# Fitting a minibinder to a bacterial methyltransferase domain

The surface covered by this binder had three parts: the exposed face of a helix, a set of neighbouring strands, and the loops around them. Along it, hydrophobic side chains mingled with polar and charged ones. The target was a methyltransferase small domain-containing protein from unclassified Bacteroidota, and its partner was a helical minibinder of 77 residues.

Target sequence: MSRHKTDTRPFLFKQFGLSHHQSTMKVGIDATLLGIWADVSGVNMALDIGTGSGVIAMLLASRGVSEIDAIDIDRLSISEANENFSTSPFSKQLHAYHQSLEDFGKQQTKKYDLIVSNPPFFDHHFLATDERINNARHTRTLTHGDLIRISKTLLQDHGRLCVVLPYSASVNFKLEAQKNKFILRRQLLVFPKRGLPPNRINMEFSFDASLECQHELLAIREEDETYSNQFKQWVSGFYLE

Starting binder: MIEDLEDLFDLDDEEVRKQVKYYFGFKLNDKQIKIYNKFKKIAEKVEDEDLKEALAAGFIAVVKFMVDYEIDKEKGL

The two are predicted to dock like this:
Amino acid sequence: MSRHKTDTRPFLFKQFGLSHHQSTMKVGIDATLLGIWADVSGVNMALDIGTGSGVIAMLLASRGVSEIDAIDIDRLSISEANENFSTSPFSKQLHAYHQSLEDFGKQQTKKYDLIVSNPPFFDHHFLATDERINNARHTRTLTHGDLIRISKTLLQDHGRLCVVLPYSASVNFKLEAQKNKFILRRQLLVFPKRGLPPNRINMEFSFDASLECQHELLAIREEDETYSNQFKQWVSGFYLE
Amino acid sequence: MIEDLEDLFDLDDEEVRKQVKYYFGFKLNDKQIKIYNKFKKIAEKVEDEDLKEALAAGFIAVVKFMVDYEIDKEKGL
Repeated sequence: MSRHKTDTRPFLFKQFGLSHHQSTMKVGIDATLLGIWADVSGVNMALDIGTGSGVIAMLLASRGVSEIDAIDIDRLSISEANENFSTSPFSKQLHAYHQSLEDFGKQQTKKYDLIVSNPPFFDHHFLATDERINNARHTRTLTHGDLIRISKTLLQDHGRLCVVLPYSASVNFKLEAQKNKFILRRQLLVFPKRGLPPNRINMEFSFDASLECQHELLAIREEDETYSNQFKQWVSGFYLE
Repeated sequence: MIEDLEDLFDLDDEEVRKQVKYYFGFKLNDKQIKIYNKFKKIAEKVEDEDLKEALAAGFIAVVKFMVDYEIDKEKGL
């Protein structure tokens, strides 16, 4: 995670390499932490929404998830995900589709045990750049409400939805989730550095009543800019570097 | 379990603590329960269900603001 913005070398995880120079997104801490943090207990089938280069899907595969479908509306991202999947030891577990979530949801008969998403590019990217571009595409920005509602139709009754968001978006997402009867099971506040406010939140939702919601905290860096011990412990099981 | 968000205002203090923690992950403190009861009094005068829903969302937003204020005062973690 300490790489330069212009660094084109593959990201190396202990069990797979990742090429990320064809997609519009580079591997980030958000996707990596979500793929490590998501609870894969009892998960046979998972869906990665907005897969980008496929890093979350591959992390889930490396953690023993048997089947992962990965979707993205960006053709270059899917091309890169396919390349990464095909050269990984998990190639038979990973399936990429160039489809929007809306179209995928209409066509699928499968139900998933786990859906994961890093959705900032659904809301912020399209709305922040140009209203005329959105109108010309004849597509509306995929809202958090749409993500939640469509995911509900794709989840098993015991299934879970697991997302990373800007912390500032957390209450609105939770309000939309409650409208669809999702129950908050776990959350992780992510602080970029000890002594600063949180900037990200991971959240896991289910439909079943569970024990009390688990509240977790992670500071990525200490005040002196070194990585925290907790962060190092989490990523050491997955990164070579 | 509440069915709609505005149903938060049909609860007593102990039950609203449970439901807010259950759906939103906030453990309401005594100050926040006092604020809840002020919102509840306003909600009793409102017949429009959309306005009641907005009021309930507003209460949750106030709780988040109070949580964020405490986090900022404690310098993050």

All structures and binding outcomes described here were computed rather than measured. In each trial, a script chose mutations and applied them to the incumbent, meaning the best design so far.

Trial 1. Glu3→Asp and Phe24→Tyr were made together. Binder Glu3, in the opening loop, had a backbone hydrogen bond with target Lys181, while Phe24, in helix 2, lay against target Lys174, Leu175 and Gln178. Predicted binding weakened greatly relative to the incumbent. The variant could not be placed reliably, leaving no new contacts to inspect. The added hydroxyl may have suited that snug site poorly, but its effect could not be separated from that of the shorter acid.

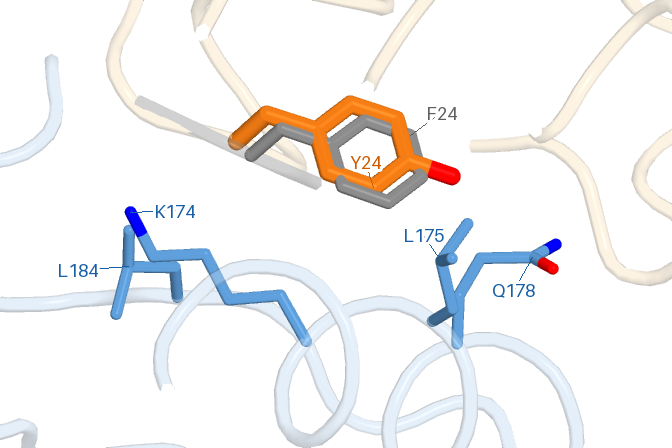
Phe24→Tyr laid onto the earlier pose, with the old side chain in gray, the new one in orange, and target Lys174, Leu175, Gln178 and Leu184 in blue. Each close-up shows one of several predicted models, with close polar atoms joined by dashes; the text follows the consensus of the predictions, so the two can differ.

Trial 2. Lys64→Arg and Asp68→Gly changed binder helix 4. Lys64 had touched target Tyr167 and Val171, and Asp68 had rested against Tyr167 and hydrogen-bonded to it. Introducing the pair sharply decreased predicted affinity, and no dependable bound structure emerged. Glycine cannot make a side-chain hydrogen bond and tends to loosen helices, which offered a plausible explanation, although the bulkier arginine may also have contributed.

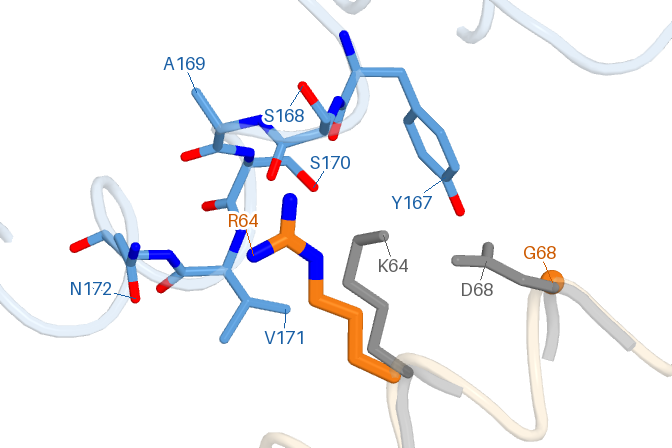
Lys64→Arg and Asp68→Gly laid onto the earlier pose, beside the target stretch from Tyr167 to Asn172.

Trial 3. Ile71→Met and Asp72→Ile sat farther along helix 4, where Ile71 had contacted target Phe191 and Asp72 had only grazed target Pro197. Modelled binding after these mutations improved greatly, and the variant became the incumbent. Met71 reached target Tyr167, Leu189, Phe191 and Pro198, whereas Ile72 made no consistent contact. A long, flexible methionine probably fitted this hydrophobic patch well, and removing a nearby charge may have helped too. Neither mutation was tested alone.

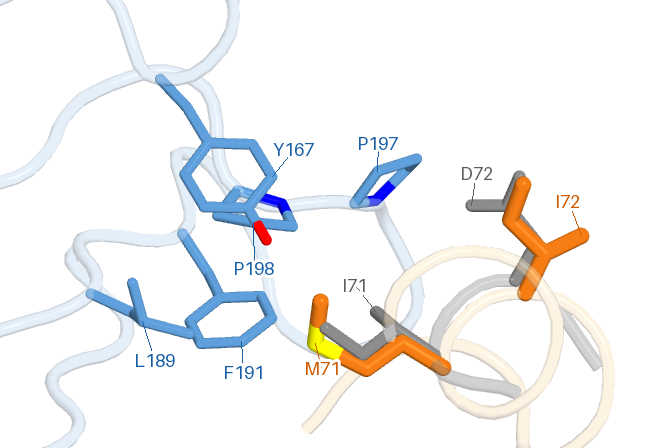
Ile71→Met and Asp72→Ile with target Tyr167, Leu189, Phe191, Pro197 and Pro198.

Trial 4. Tyr23→Trp enlarged a ring in binder helix 2 that had leaned on target Gln178 and Phe182. The variant's computed affinity was lower than the incumbent's. Tryptophan kept both neighbours, added target Lys181 and Ile183, and took over from binder Tyr22 a backbone hydrogen bond to target Leu184. Elsewhere, binder Phe24 lost its hydrogen bond to Lys174, and binder Ala57 lost touch with Leu175. Accommodating the larger ring may have cost more than its extra contacts returned.

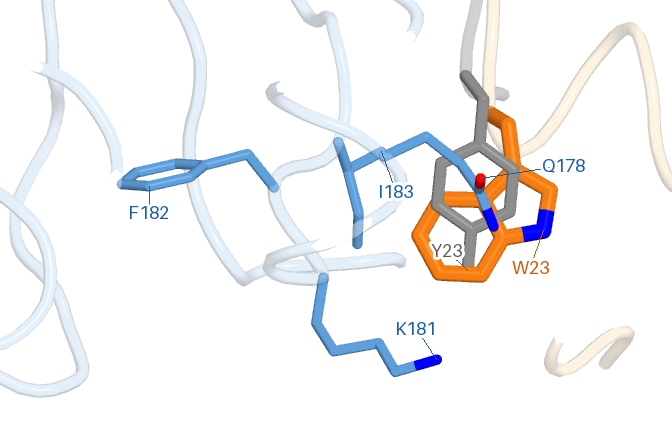
Tyr23→Trp with target Gln178, Lys181, Phe182 and Ile183.

Trial 5. Asp68→Ala trimmed the binder side chain that hydrogen-bonded to target Tyr167. The predicted interaction lost much of its strength against the incumbent, and the binder's placement became uncertain. Because alanine is comfortable in helices, this single mutation pointed to the missing carboxylate as the likely problem.

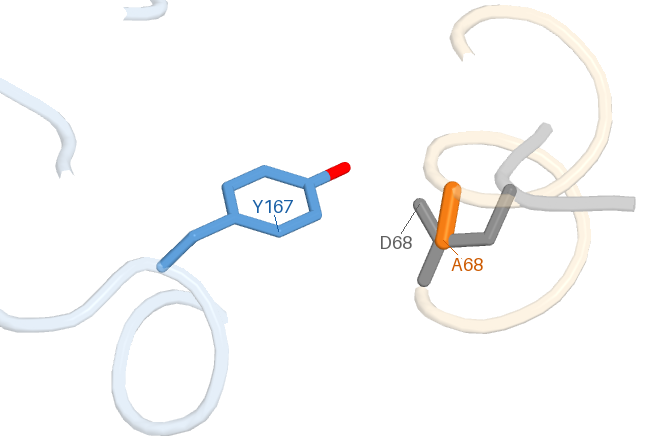
Asp68→Ala laid onto the earlier pose, next to target Tyr167.

Trial 6. Leu5→Ile reshaped a residue in binder helix 1 that sat against target Leu175. The binding prediction improved relative to the incumbent, and the mutation was carried forward. Ile5 still touched Leu175, while binder Glu3 gained a backbone hydrogen bond to target Gln178 and binder Phe24 lost its contact with that residue. Moving the side chain's branch point perhaps let the start of the binder settle better while preserving the hydrophobic pairing.

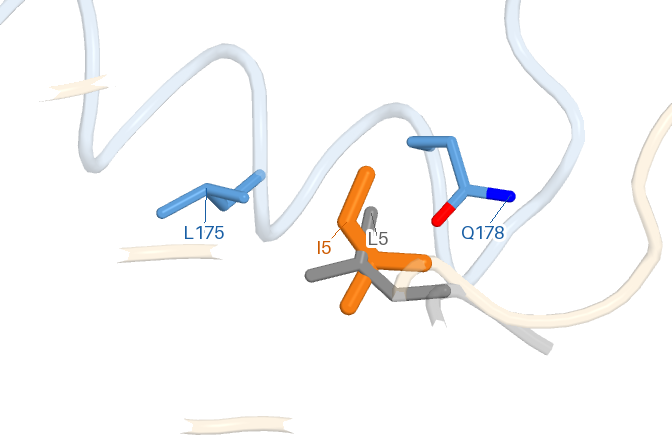
Leu5→Ile with target Leu175 and Gln178.

Trial 7. Lys75→Glu and Leu77→Glu put two acids at the binder's tail. Lys75 had contacted target Gly195, and Leu77 had brushed target Arg194 and Gly195. Introducing them greatly decreased the expected affinity, with no trustworthy pose to examine. Despite its arginine, this target loop adjoined hydrophobic residues such as Phe191, which may have made poor company for added negative charge. The share due to each mutation remained unknown.

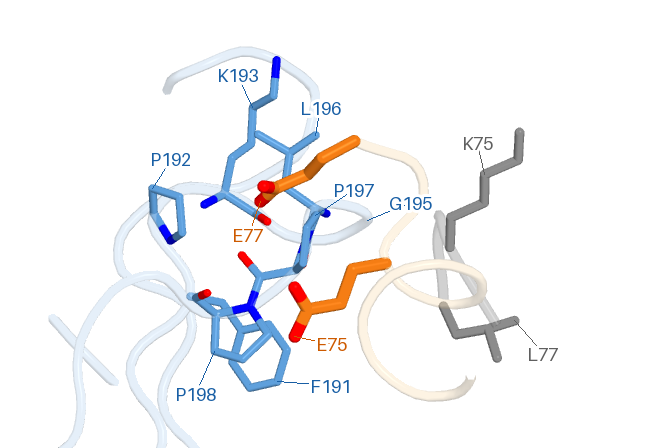
Lys75→Glu and Leu77→Glu laid onto the earlier pose, near target Phe191, Lys193, Gly195, Leu196 and Pro198.

Trial 8. Tyr23→Arg replaced the binder ring that now lay against target Gln178, Phe182 and Ile183. Predicted binding deteriorated severely, and the complex had no reliable arrangement. As with tryptophan, a departure from tyrosine's shape seemed costly. Arginine also brought positive charge close to target Lys181, a possible further penalty.

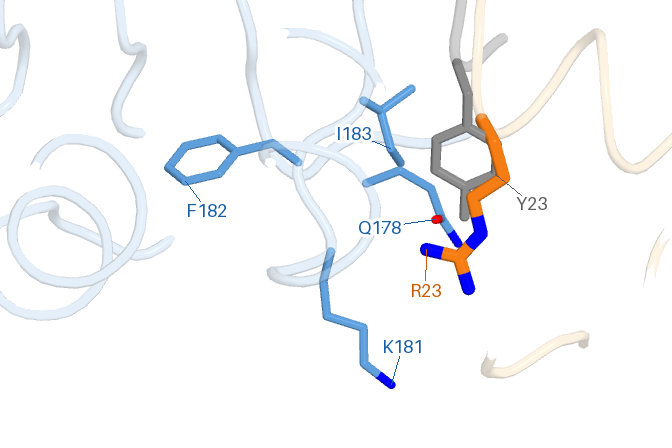
Tyr23→Arg with target Gln178, Lys181, Phe182 and Ile183.

Trial 9. Gly25→Trp added a large side chain to the loop after binder helix 2, where glycine had made a backbone hydrogen bond to target His215. The variant's modelled affinity was far lower than the incumbent's, and it found no convincing position on the target. Glycine permits close approaches and backbone angles that other residues resist, and either property could have mattered here.

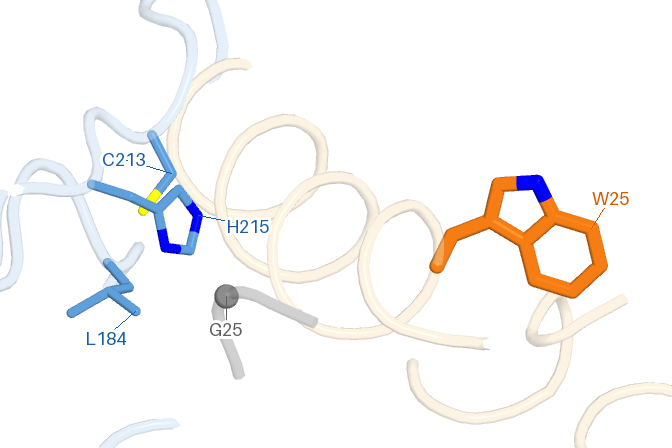
Gly25→Trp laid onto the earlier pose, among target Leu184, Cys213 and His215.

Trial 10. Asp68→Phe exchanged the binder's hydrogen-bonding partner for target Tyr167 for an aromatic ring. The computed interaction lost a great deal of strength against the incumbent. The binder shifted, and Phe68 met target Phe191, Gly195, Leu196 and Pro197 instead of Tyr167. The binder's first two residues gained contacts, but its Glu3 lost hydrogen bonds and a salt bridge to target Lys181. New hydrophobic packing apparently could not replace the positioning that aspartate supplied.

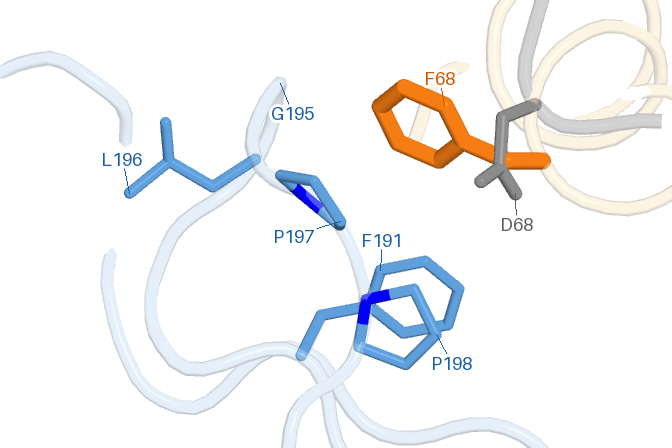
Asp68→Phe with target Phe191 and Gly195 through Pro198, the old binder laid onto the new pose.

Trial 11. Gly25→Thr was combined with Ala57→Thr. Binder Gly25 had hydrogen-bonded to target His215, and Ala57, in helix 4, had touched target Leu175. The binding prediction weakened drastically relative to the incumbent, and no clear docking geometry remained. A branched threonine could have crowded either site. That fitted the earlier result at position 25, without showing which mutation was responsible.

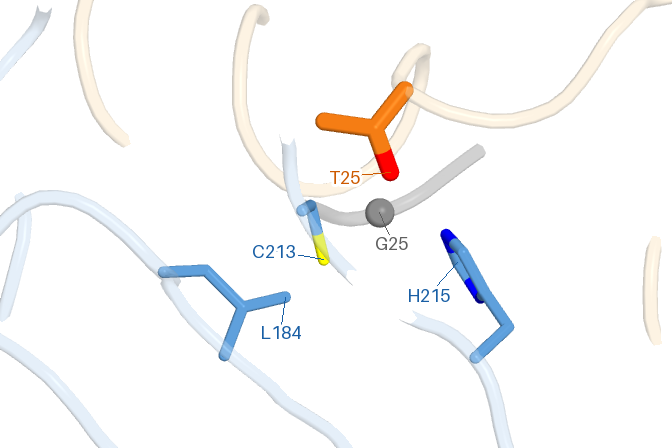
Gly25→Thr laid onto the earlier pose, with target Leu184, Cys213 and His215.

Trial 12. Ile5→Gln placed a polar amide where the binder's isoleucine had met target Leu175. Introducing it decreased predicted affinity steeply and left the bound structure unresolved. Leucine and isoleucine had both offered Leu175 a nonpolar surface, whereas glutamine probably paid a price for leaving water to sit there.

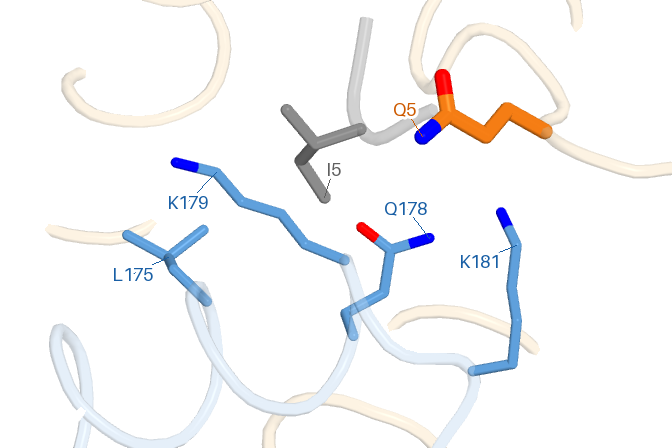
Ile5→Gln laid onto the earlier pose, facing target Leu175, Gln178, Lys179 and Lys181.

Trial 13. Lys64→Thr shortened and neutralized a binder residue that had lain across target Tyr167 and Val171. Modelled binding improved greatly, making this variant the incumbent. The pose shifted, and Thr64 touched only Val171. Binder Ile2 and Tyr23 gained contacts with target Lys181, and the backbone hydrogen bond to target Leu184 passed from Tyr22 to Tyr23. That same handover had accompanied a loss in trial 4, so it was unlikely to explain the gain alone. Removing a long, positive side chain near target Lys174 may have eased both crowding and repulsion.

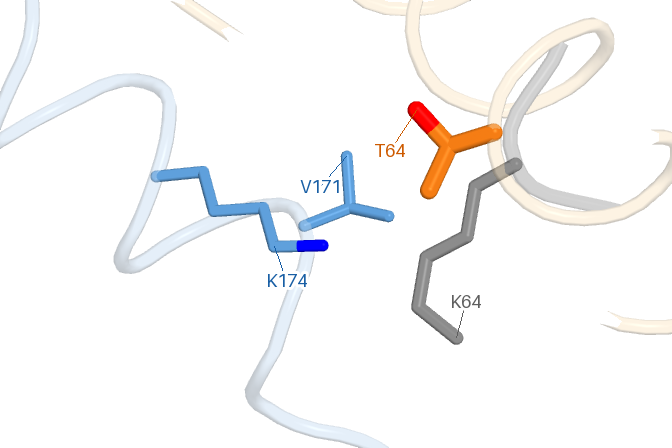
Lys64→Thr with target Val171 and Lys174, the old binder laid onto the new pose.

Trial 14. Ile5→Tyr and Tyr23→Leu came together. Binder Ile5 had touched target Leu175, while Tyr23 had contacted target Gln178 and Lys181 and bonded to the Leu184 backbone. The variant's expected affinity was lower than the incumbent's. Tyr5 spread over Leu175, Gln178 and Lys179, but Leu23 retained only Gln178, and binder Ile2 lost its hydrogen bond to Lys181. Losses around position 23 may have outweighed the wider reach at position 5, though either mutation could have hurt.

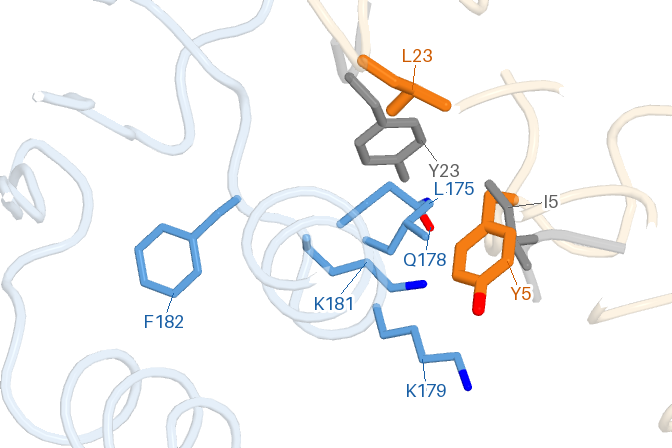
Ile5→Tyr and Tyr23→Leu with target Leu175, Gln178, Lys179, Lys181 and Phe182.

Trial 15. Phe24→Leu removed the binder ring spanning target Lys174, Leu175 and Gln178. The predicted interaction lost strength against the incumbent. Leu24 reached only Lys174, suggesting that hydrophobicity alone was insufficient and that phenylalanine's broad face helped cover the target helix.

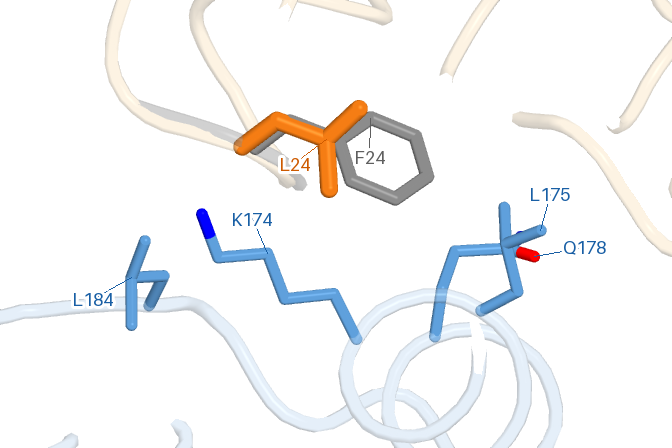
Phe24→Leu with target Lys174, Leu175, Gln178 and Leu184.

The best design overall came from trial 13 and carried Leu5→Ile, Lys64→Thr, Ile71→Met and Asp72→Ile. It was predicted to bind far better than the start, with a confidently modelled interface.

Final binder: MIEDIEDLFDLDDEEVRKQVKYYFGFKLNDKQIKIYNKFKKIAEKVEDEDLKEALAAGFIAVVTFMVDYEMIKEKGL

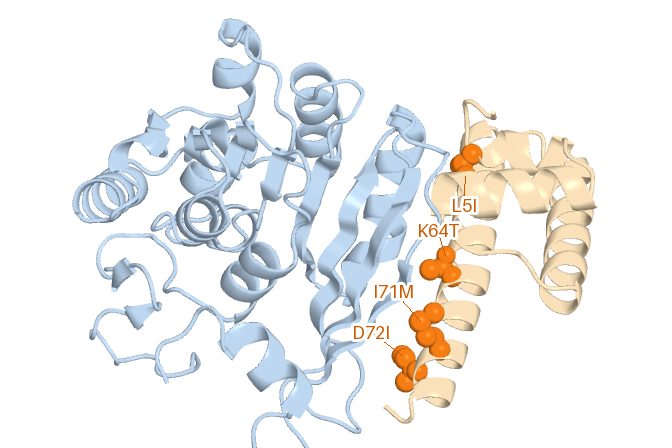
The final complex, with the target in pale blue, the binder in pale orange and the side chains that differ from the start as orange spheres.

Against the target helix, the predictions favored closely fitted side chains on the binder: isoleucine at position 5 for Leu175, phenylalanine at 24 across Lys174, Leu175 and Gln178, and a small, uncharged threonine at 64 beside Val171. They also favored tyrosine at 23 and glycine at 25, whose backbones bonded to target Leu184 and His215, and aspartate at 68, which in the final model hydrogen-bonded to target Tyr167 and Gln187.

Over the target strands, they favored a hydrophobic pair at binder positions 71 and 72. In the final pose, Met71 had moved onto target His215 and Leu217, while Ile72 covered Leu189, Phe191 and Pro198. The predictions argued against glutamine at binder position 5, bulk at 25, swapping the rings at 23 or 24, losing the carboxylate at 68, and placing acids at both 75 and 77. Larger side chains often touched more of the target yet lowered predicted affinity, so the favored design was one in which the whole interface fitted together.